# Shaping an antibody against a rhodanese-related sulfurtransferase

The surface this antibody Fv covers on its target, a rhodanese-related sulfurtransferase from Actinomycetospora, spans the N-terminal strand, several helices and neighbouring loops. It mixes hydrophobic side chains, charged groups and exposed backbone.

Target sequence: MYQEMSVHELAEGLERRDVVLLDVRDADHFAAGHIPGSLPVRLPDLPGRLRDPEDELWVRLFGARRPVLIRVGVVGDAERSIDAAAILGEVGVESYVVAGGTRAWSAAGRPLNRRW

Starting antibody: VH: DVQLQESGPSLVKPSQTLSLTCSVTGDSIFYGVWSWIRKFPGNRLEYMGYVKYRDRTNYNPSLKSRISITRDTSKNQYYLDLNSVTTEDTATYYCANLNRGYWGQGTLVTVSA VL: DIVLTQSPATLSVTPGNSVSLSCRASQSISSQLHWYQQKSHESPRLLIKYARKLQSGIPSRFRGRGRGTRFRLSINSVETEDFGMYFCQQTRNFQLTFGGGTKLEIK

Here is the predicted structure of the unmutated complex.
Amino acid sequence: MYQEMSVHELAEGLERRDVVLLDVRDADHFAAGHIPGSLPVRLPDLPGRLRDPEDELWVRLFGARRPVLIRVGVVGDAERSIDAAAILGEVGVESYVVAGGTRAWSAAGRPLNRRW
Amino acid sequence: DVQLQESGPSLVKPSQTLSLTCSVTGDSIFYGVWSWIRKFPGNRLEYMGYVKYRDRTNYNPSLKSRISITRDTSKNQYYLDLNSVTTEDTATYYCANLNRGYWGQGTLVTVSA
Amino acid sequence: DIVLTQSPATLSVTPGNSVSLSCRASQSISSQLHWYQQKSHESPRLLIKYARKLQSGIPSRFRGRGRGTRFRLSINSVETEDFGMYFCQQTRNFQLTFGGGTKLEIK
Repeated sequence: MYQEMSVHELAEGLERRDVVLLDVRDADHFAAGHIPGSLPVRLPDLPGRLRDPEDELWVRLFGARRPVLIRVGVVGDAERSIDAAAILGEVGVESYVVAGGTRAWSAAGRPLNRRW
Repeated sequence: DVQLQESGPSLVKPSQTLSLTCSVTGDSIFYGVWSWIRKFPGNRLEYMGYVKYRDRTNYNPSLKSRISITRDTSKNQYYLDLNSVTTEDTATYYCANLNRGYWGQGTLVTVSA
Repeated sequence: DIVLTQSPATLSVTPGNSVSLSCRASQSISSQLHWYQQKSHESPRLLIKYARKLQSGIPSRFRGRGRGTRFRLSINSVETEDFGMYFCQQTRNFQLTFGGGTKLEIK
């Protein structure tokens, strides 16, 4: 189960640091251009990372010091975003699929980062 | 494999509290969304609410003043308390993890004087 | 509240024939609709998630379609084990709701 989040809502949430943004695309797409502050998480790895207490993502989501207001945003293509949201839902994490993904972000005049 | 089993009284008097336990085996209830659903005579299903990590809950607004859902991860159990019951609360009660499609067998609770 | 209206309330069919069950939402729920089957004295069984995703172990004669406010569950060549209640459920928001159900019965 998931909700939708606009790129405007996402930008505000990232600025206020009350959103954790996951990018579930392949590493090549992430490196070619991603929303600033997004965490690259390969979709096949997500289930294992969500159940590993030593994983950085697990600590961010389930750790004792996590702020209550942190929302989990998901960016990917439409199918991958829904699949990621389903995986997150299975471990009890409510998520928001970012409407239009990186294309909507760029179309709104917002910058993308590249990892080199 | 994950299994859910409801337990509790089958008969409750009006104005009392209905208390049910869901025992879960095959996975830790730390992960996931753990729900209560009831089926009324006449086959209408009503979502009652859930509990999940950090003991966060969400309740059907029609029940919000009367319902409490809690969990005990050390026993791998979660609970329903429904206060001030009336005969209209007569139903089959299910515990469920809807995201994974797991349901208990259901337990009929009759509210009668 | 998102209200789900299922029709017809009862559908009588001879085994071997095909049927289609309707679920209508009071507002758009995108594709966030699930279908359940419940036979007498059994717990609900998840058939289809997200309008079209057939679940593991569910026969391919079941098919879901729809988006927005109008959804259908089709059963090609109904078998005797298919008789029972069918419910739709929306997951668009956290106030989850179920449809009133369609009873599929032998003609």

All structures and changes in binding here are computed, not measured. Antibody residues are marked heavy or light, and unmarked residues belong to the target. Numbering is sequential along each chain. Each candidate is built on and compared with the reference, the best design so far.

## 1. Light K53R

Light Lys53, in CDR-L2, forms a salt bridge with Asp83. How does K53R affect binding?

Prediction: Binding improves, and this candidate becomes the reference. Arginine keeps the bridge and adds packing against Ile82, so its longer reach probably suits this helix. Heavy Tyr50 and heavy Lys52 also gain polar contacts with Glu94.

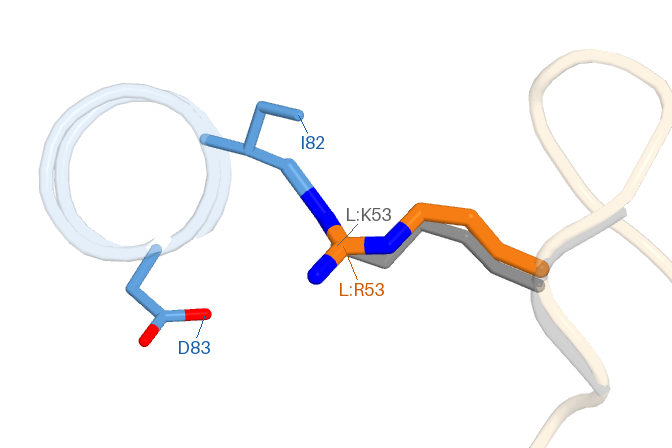
Light K53R near Ile82 and Asp83, with the old side chain (gray) overlaid on the new (orange) and target residues in blue. Dashes in these pictures mark polar contacts in a single prediction; the discussion ignores those that don't recur across predictions.

## 2. Light Y50D

Light Tyr50, in CDR-L2, rests against Met1 and Tyr2. After Y50D, how does the candidate compare with the reference?

Prediction: It binds far worse. Aspartate finds no lasting contact, suggesting that a short, charged group cannot replace a ring against the target's N-terminus.

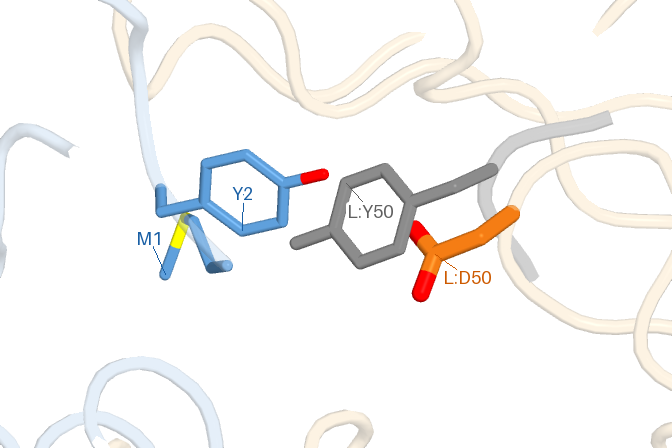
Light Y50D near Met1 and Tyr2.

## 3. Heavy Y50L and light N93D

Heavy Tyr50, in CDR-H2, hydrogen-bonds to Glu94, while the backbone of light Asn93, in CDR-L3, bonds to Gln3. Is Y50L with N93D favourable?

Prediction: No, it is unfavourable. Leucine cannot bond to Glu94, heavy Lys52 loses its bridge there, and light Asp93 only grazes Met1. Leaving Glu94 unpartnered is a plausible cause, though either mutation could contribute.

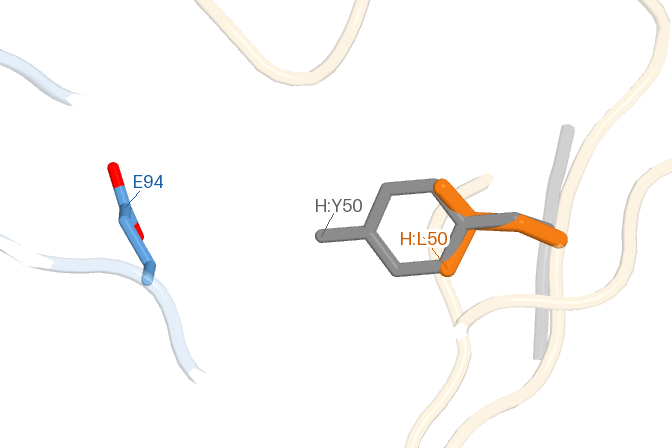
Heavy Y50L near Glu94.

## 4. Heavy D27E

Heavy Asp27, in CDR-H1, forms a salt bridge with Arg51. How does D27E fare?

Prediction: It fares worse. Glutamate keeps the charge but loses the bridge, perhaps because its extra methylene misplaces the carboxylate.

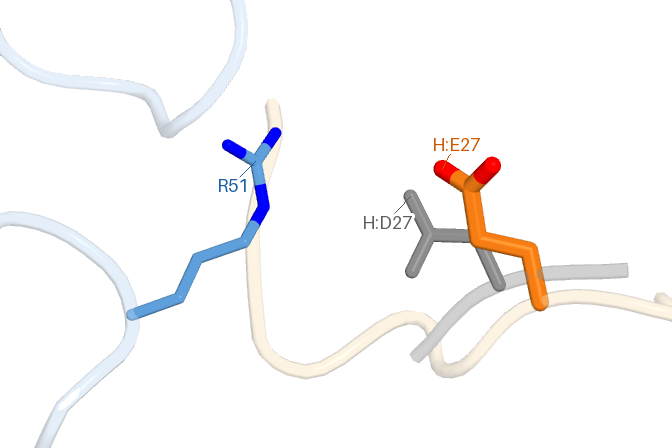
Heavy D27E near Arg51.

## 5. Heavy Y50E and light Q32N

Heavy Tyr50 bonds to Glu94, and light Gln32, in CDR-L1, to the backbone of Tyr2. Should Y50E with Q32N be a priority?

Prediction: No, binding falls sharply. No reliable bound arrangement emerges, so contacts cannot explain the result. Repulsion between the new glutamate and Glu94 is one possibility.

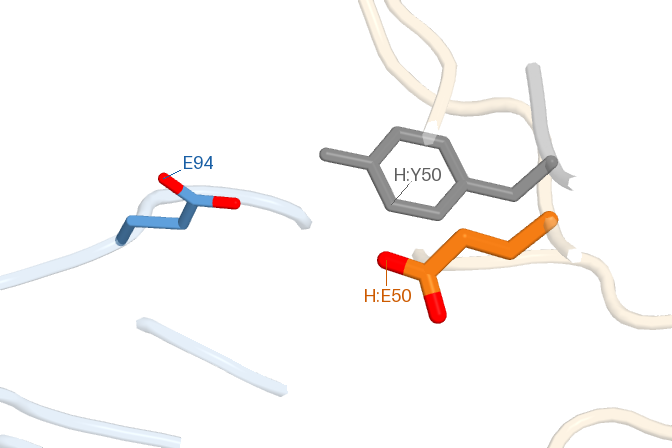
Heavy Y50E near Glu94.

## 6. Heavy F30M

Heavy Phe30, in CDR-H1, nestles against Trp58 and Phe62. What effect does F30M have?

Prediction: Binding suffers greatly. The antibody's placement becomes too uncertain to assign contacts. Flexible methionine may be a poor substitute for a flat ring against two aromatic residues.

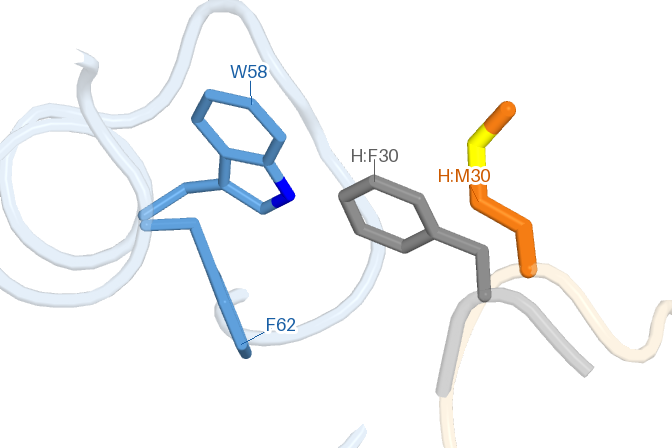
Heavy F30M near Trp58 and Phe62.

## 7. Heavy Y31L and heavy L98G

Heavy Tyr31, in CDR-H1, touches Arg51, Phe62 and Val91 and hydrogen-bonds to Trp58. Heavy Leu98, in CDR-H3, has no regular target partner. How does Y31L with L98G compare with the reference?

Prediction: It binds worse. Heavy Leu31 retains only Phe62 and Val91, and heavy Gly98 stays out of contact. The lost tyrosine interactions may be responsible, but glycine could also loosen its loop.

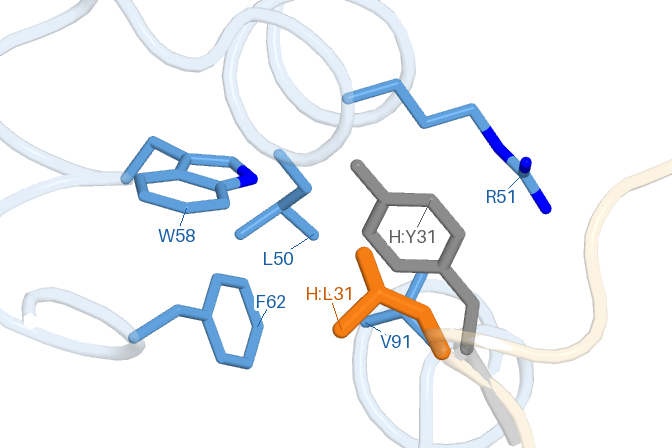
Heavy Y31L near Arg51, Trp58, Phe62 and Val91.

## 8. Heavy Y31F and heavy Y53Q

Heavy Tyr31 bonds to Trp58 and, like heavy Tyr53 in CDR-H2, leans on Phe62. Does Y31F with Y53Q favour binding?

Prediction: No, binding weakens. Heavy Phe31 touches Trp58 without the hydrogen bond, and heavy Gln53 trades Phe62 for Gly92 and the backbone of Val91. Heavy Phe30 also loses both aromatic partners, suggesting that the pair disturbs the whole patch.

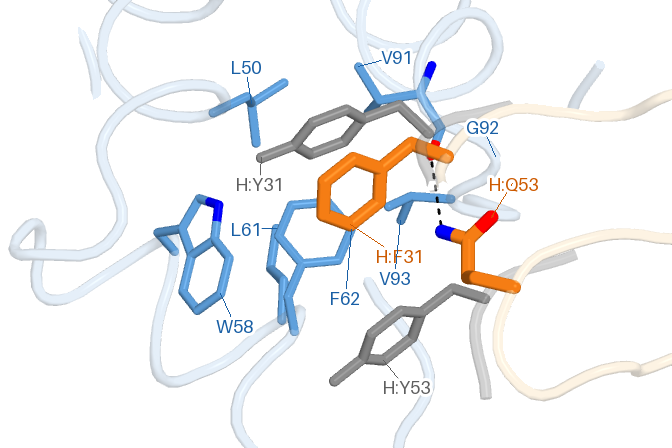
Heavy Y31F and Y53Q near Trp58, Phe62, Val91 and Gly92.

## 9. Heavy Y31R

Heavy Tyr31 sits among Arg51, Trp58, Phe62 and Val91. How does Y31R fare?

Prediction: It fares much worse. Arginine reaches the backbone of Leu50, but the Trp58 bond disappears, along with heavy Asp27's salt bridge and heavy Phe30's packing. A positive charge probably fits badly in a largely hydrophobic site beside Arg51.

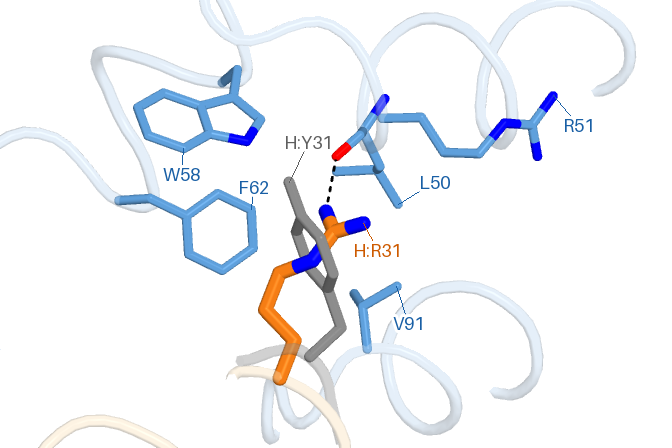
Heavy Y31R near Leu50, Arg51, Trp58 and Phe62.

## 10. Heavy Y31L and heavy R54N

Heavy Tyr31 bonds to Trp58. Heavy Arg54, in CDR-H2, touches Val68 and bonds to the backbone of Gly63, Arg66 and Pro67. Is Y31L with R54N worth prioritizing?

Prediction: No, binding falls. Leucine again keeps only Phe62 and Val91, and asparagine loses hold of the target loop, probably for lack of reach. The two costs cannot be separated.

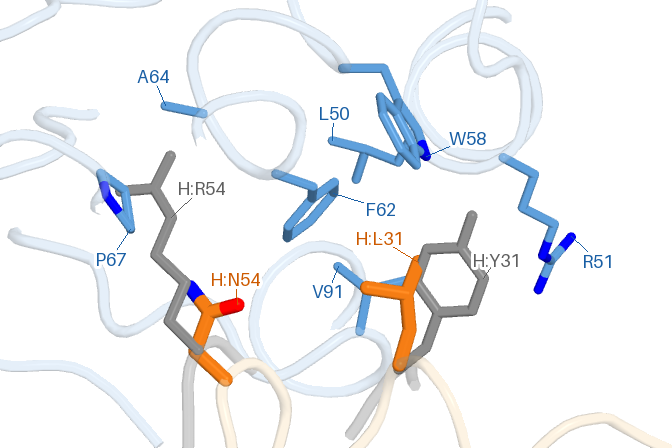
Heavy Y31L and R54N near Trp58, Phe62, Pro67 and Val91.

## 11. Light R92H

Light Arg92, in CDR-L3, just brushes Gln3. What does R92H do to binding?

Prediction: Binding is essentially unaltered, and the reference stands. Histidine hydrogen-bonds to Gln3, which may merely replace a bond to water.

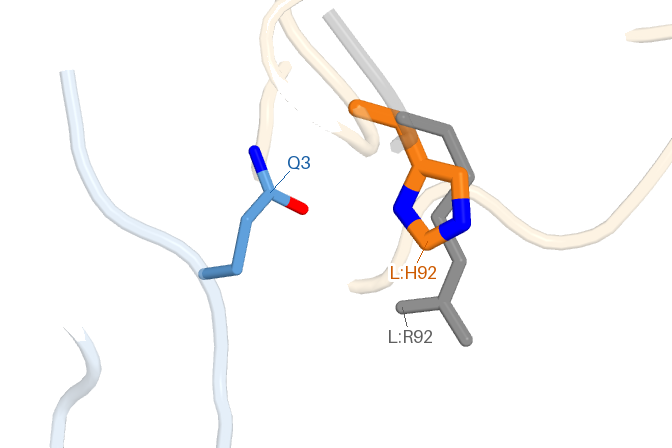
Light R92H near Gln3.

## 12. Light S31L and light Q32N

In CDR-L1, light Ser31 makes no persistent target contact, and light Gln32 bonds to the backbone of Tyr2. How does S31L with Q32N compare with the reference?

Prediction: It binds better, and both mutations carry forward. Asparagine keeps the backbone bond and also packs against Tyr2, which leucine lightly touches. Light Tyr50 gains Ile82 and Ala86, and light Arg53 bonds to the backbone of Glu79. Together, the mutations appear to seat the light chain more snugly.

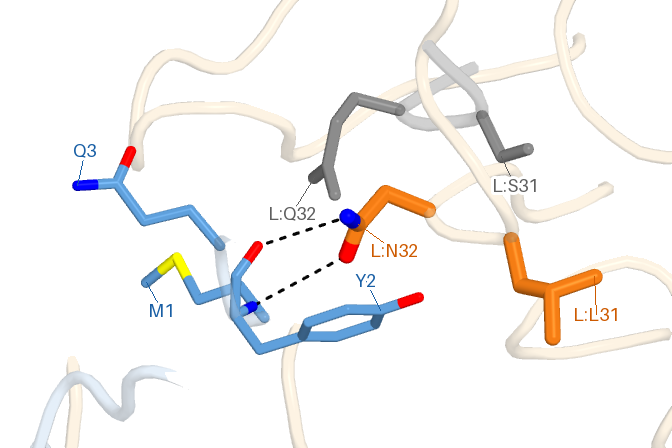
Light S31L and Q32N near Met1, Tyr2 and Gln3.

## 13. Heavy Y31K

Heavy Tyr31 still contacts Arg51, Trp58, Phe62 and Val91. Is Y31K a favourable change?

Prediction: No, it is strongly unfavourable. Lysine keeps only Phe62 and Val91, and heavy Asp27 loses its bridge to Arg51. As with arginine, replacing the ring and hydroxyl with a positive charge is the likely problem.

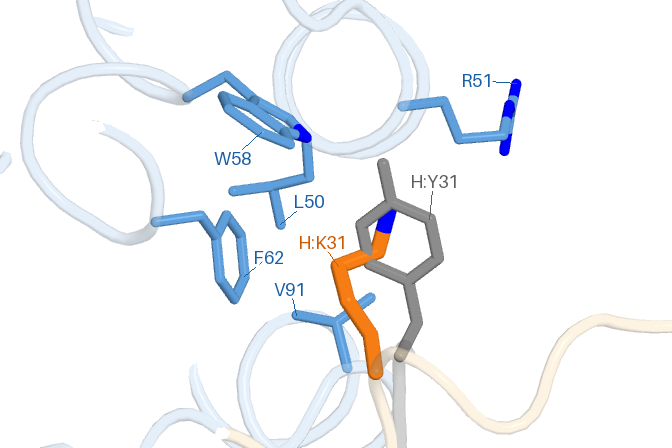
Heavy Y31K near Arg51, Trp58, Phe62 and Val91.

## 14. Heavy N99L and heavy R100Y

In CDR-H3, heavy Asn99 bonds to the backbone of Gly89, and heavy Arg100 lies against Glu90, near the similarly charged Arg51. How does N99L with R100Y fare?

Prediction: It fares about equally and is not kept. Tyrosine replaces the like-charge pairing with a hydrogen bond to Arg51, while leucine touches Met1 and Gly89 but gives up the backbone bond. Gains and losses may cancel.

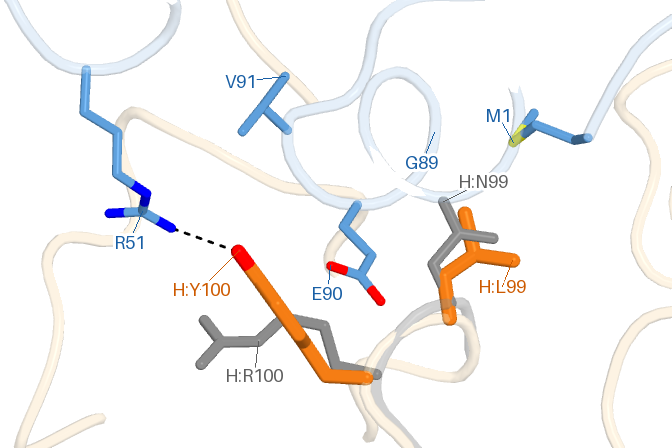
Heavy N99L and R100Y near Met1, Arg51, Gly89 and Glu90.

## 15. Heavy V33F

Heavy Val33, in CDR-H1, touches Met1 and Gly92. Does V33F deserve priority?

Prediction: Yes, binding rises, and this becomes the reference. Phenylalanine keeps both contacts and adds Gly89, Val93 and Glu94. Its ring probably fills space that valine leaves open beside the two glycines.

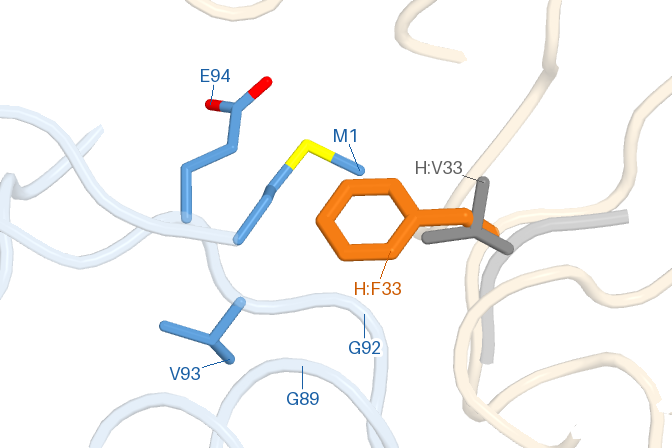
Heavy V33F near Met1, Gly89, Gly92, Val93 and Glu94.

## 16. Heavy G32R

Heavy Gly32, in CDR-H1, shares a backbone-to-backbone hydrogen bond with Val91. What is the effect of G32R?

Prediction: Binding suffers. Arginine keeps that bond and forms a salt bridge with Glu90, but also approaches Arg51. Repulsion or crowding may outweigh the new bridge.

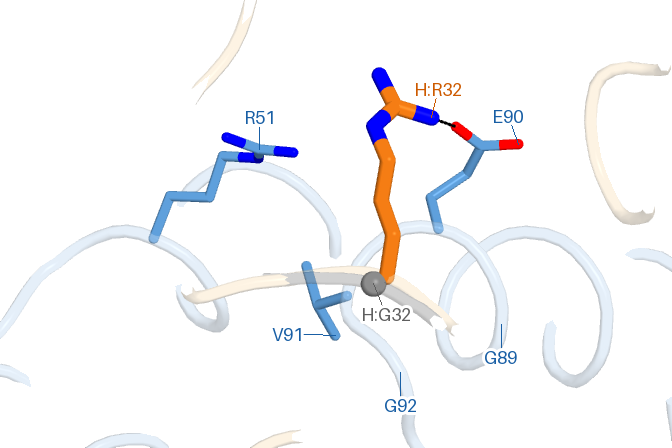
Heavy G32R near Arg51, Glu90 and Val91.

## 17. Heavy N99D and light S30Y

Heavy Asn99 rests on Gly89, and light Ser30, in CDR-L1, skims Tyr2 and Glu4. How does N99D with S30Y compare with the reference?

Prediction: It binds comparably, so neither mutation is kept. Tyrosine packs against Tyr2 and Glu4, and aspartate against Gly89 and Glu90. Placing an acid beside Glu90 may offset the added packing.

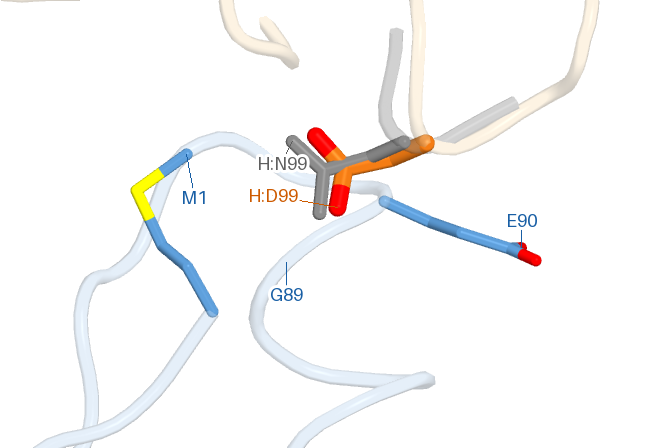
Heavy N99D near Met1, Gly89 and Glu90.

## The resulting antibody

The best design is candidate 15, which carries heavy V33F and light S31L, Q32N and K53R. It is predicted to bind far better than the starting antibody, with a confidently modelled interface.

Final antibody: VH: DVQLQESGPSLVKPSQTLSLTCSVTGDSIFYGFWSWIRKFPGNRLEYMGYVKYRDRTNYNPSLKSRISITRDTSKNQYYLDLNSVTTEDTATYYCANLNRGYWGQGTLVTVSA VL: DIVLTQSPATLSVTPGNSVSLSCRASQSISLNLHWYQQKSHESPRLLIKYARRLQSGIPSRFRGRGRGTRFRLSINSVETEDFGMYFCQQTRNFQLTFGGGTKLEIK

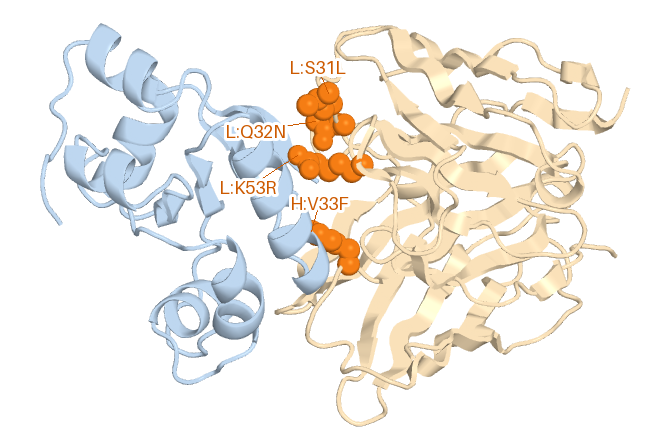
The final complex, with the target pale blue, the antibody pale orange and mutated side chains as orange spheres.

## What this target wants

Around Trp58, Phe62 and Val91, the predictions favour aromatic rings at heavy Phe30 and heavy Tyr31, with the tyrosine also supplying a hydrogen bond. Nearby, they prefer short heavy Asp27 for Arg51, tiny heavy Gly32, and broad heavy Phe33 over Gly89 and Gly92. Heavy Tyr50 bonding to Glu94, heavy Tyr53 covering Phe62 and heavy Arg54 reaching loop backbone also look worth keeping, though that evidence comes from paired mutations.

On the light chain, the predictions favour aromatic light Tyr50 against Met1 and Tyr2, the combination of light Leu31 and light Asn32 beside Tyr2, and long, positive light Arg53 toward Glu79 and Asp83.

They argue against positive charge at heavy 31 or 32, a longer acid at heavy 27, and giving up the ring at heavy 30 or light 50. An extra hydrogen bond or salt bridge does not by itself ensure better predicted binding.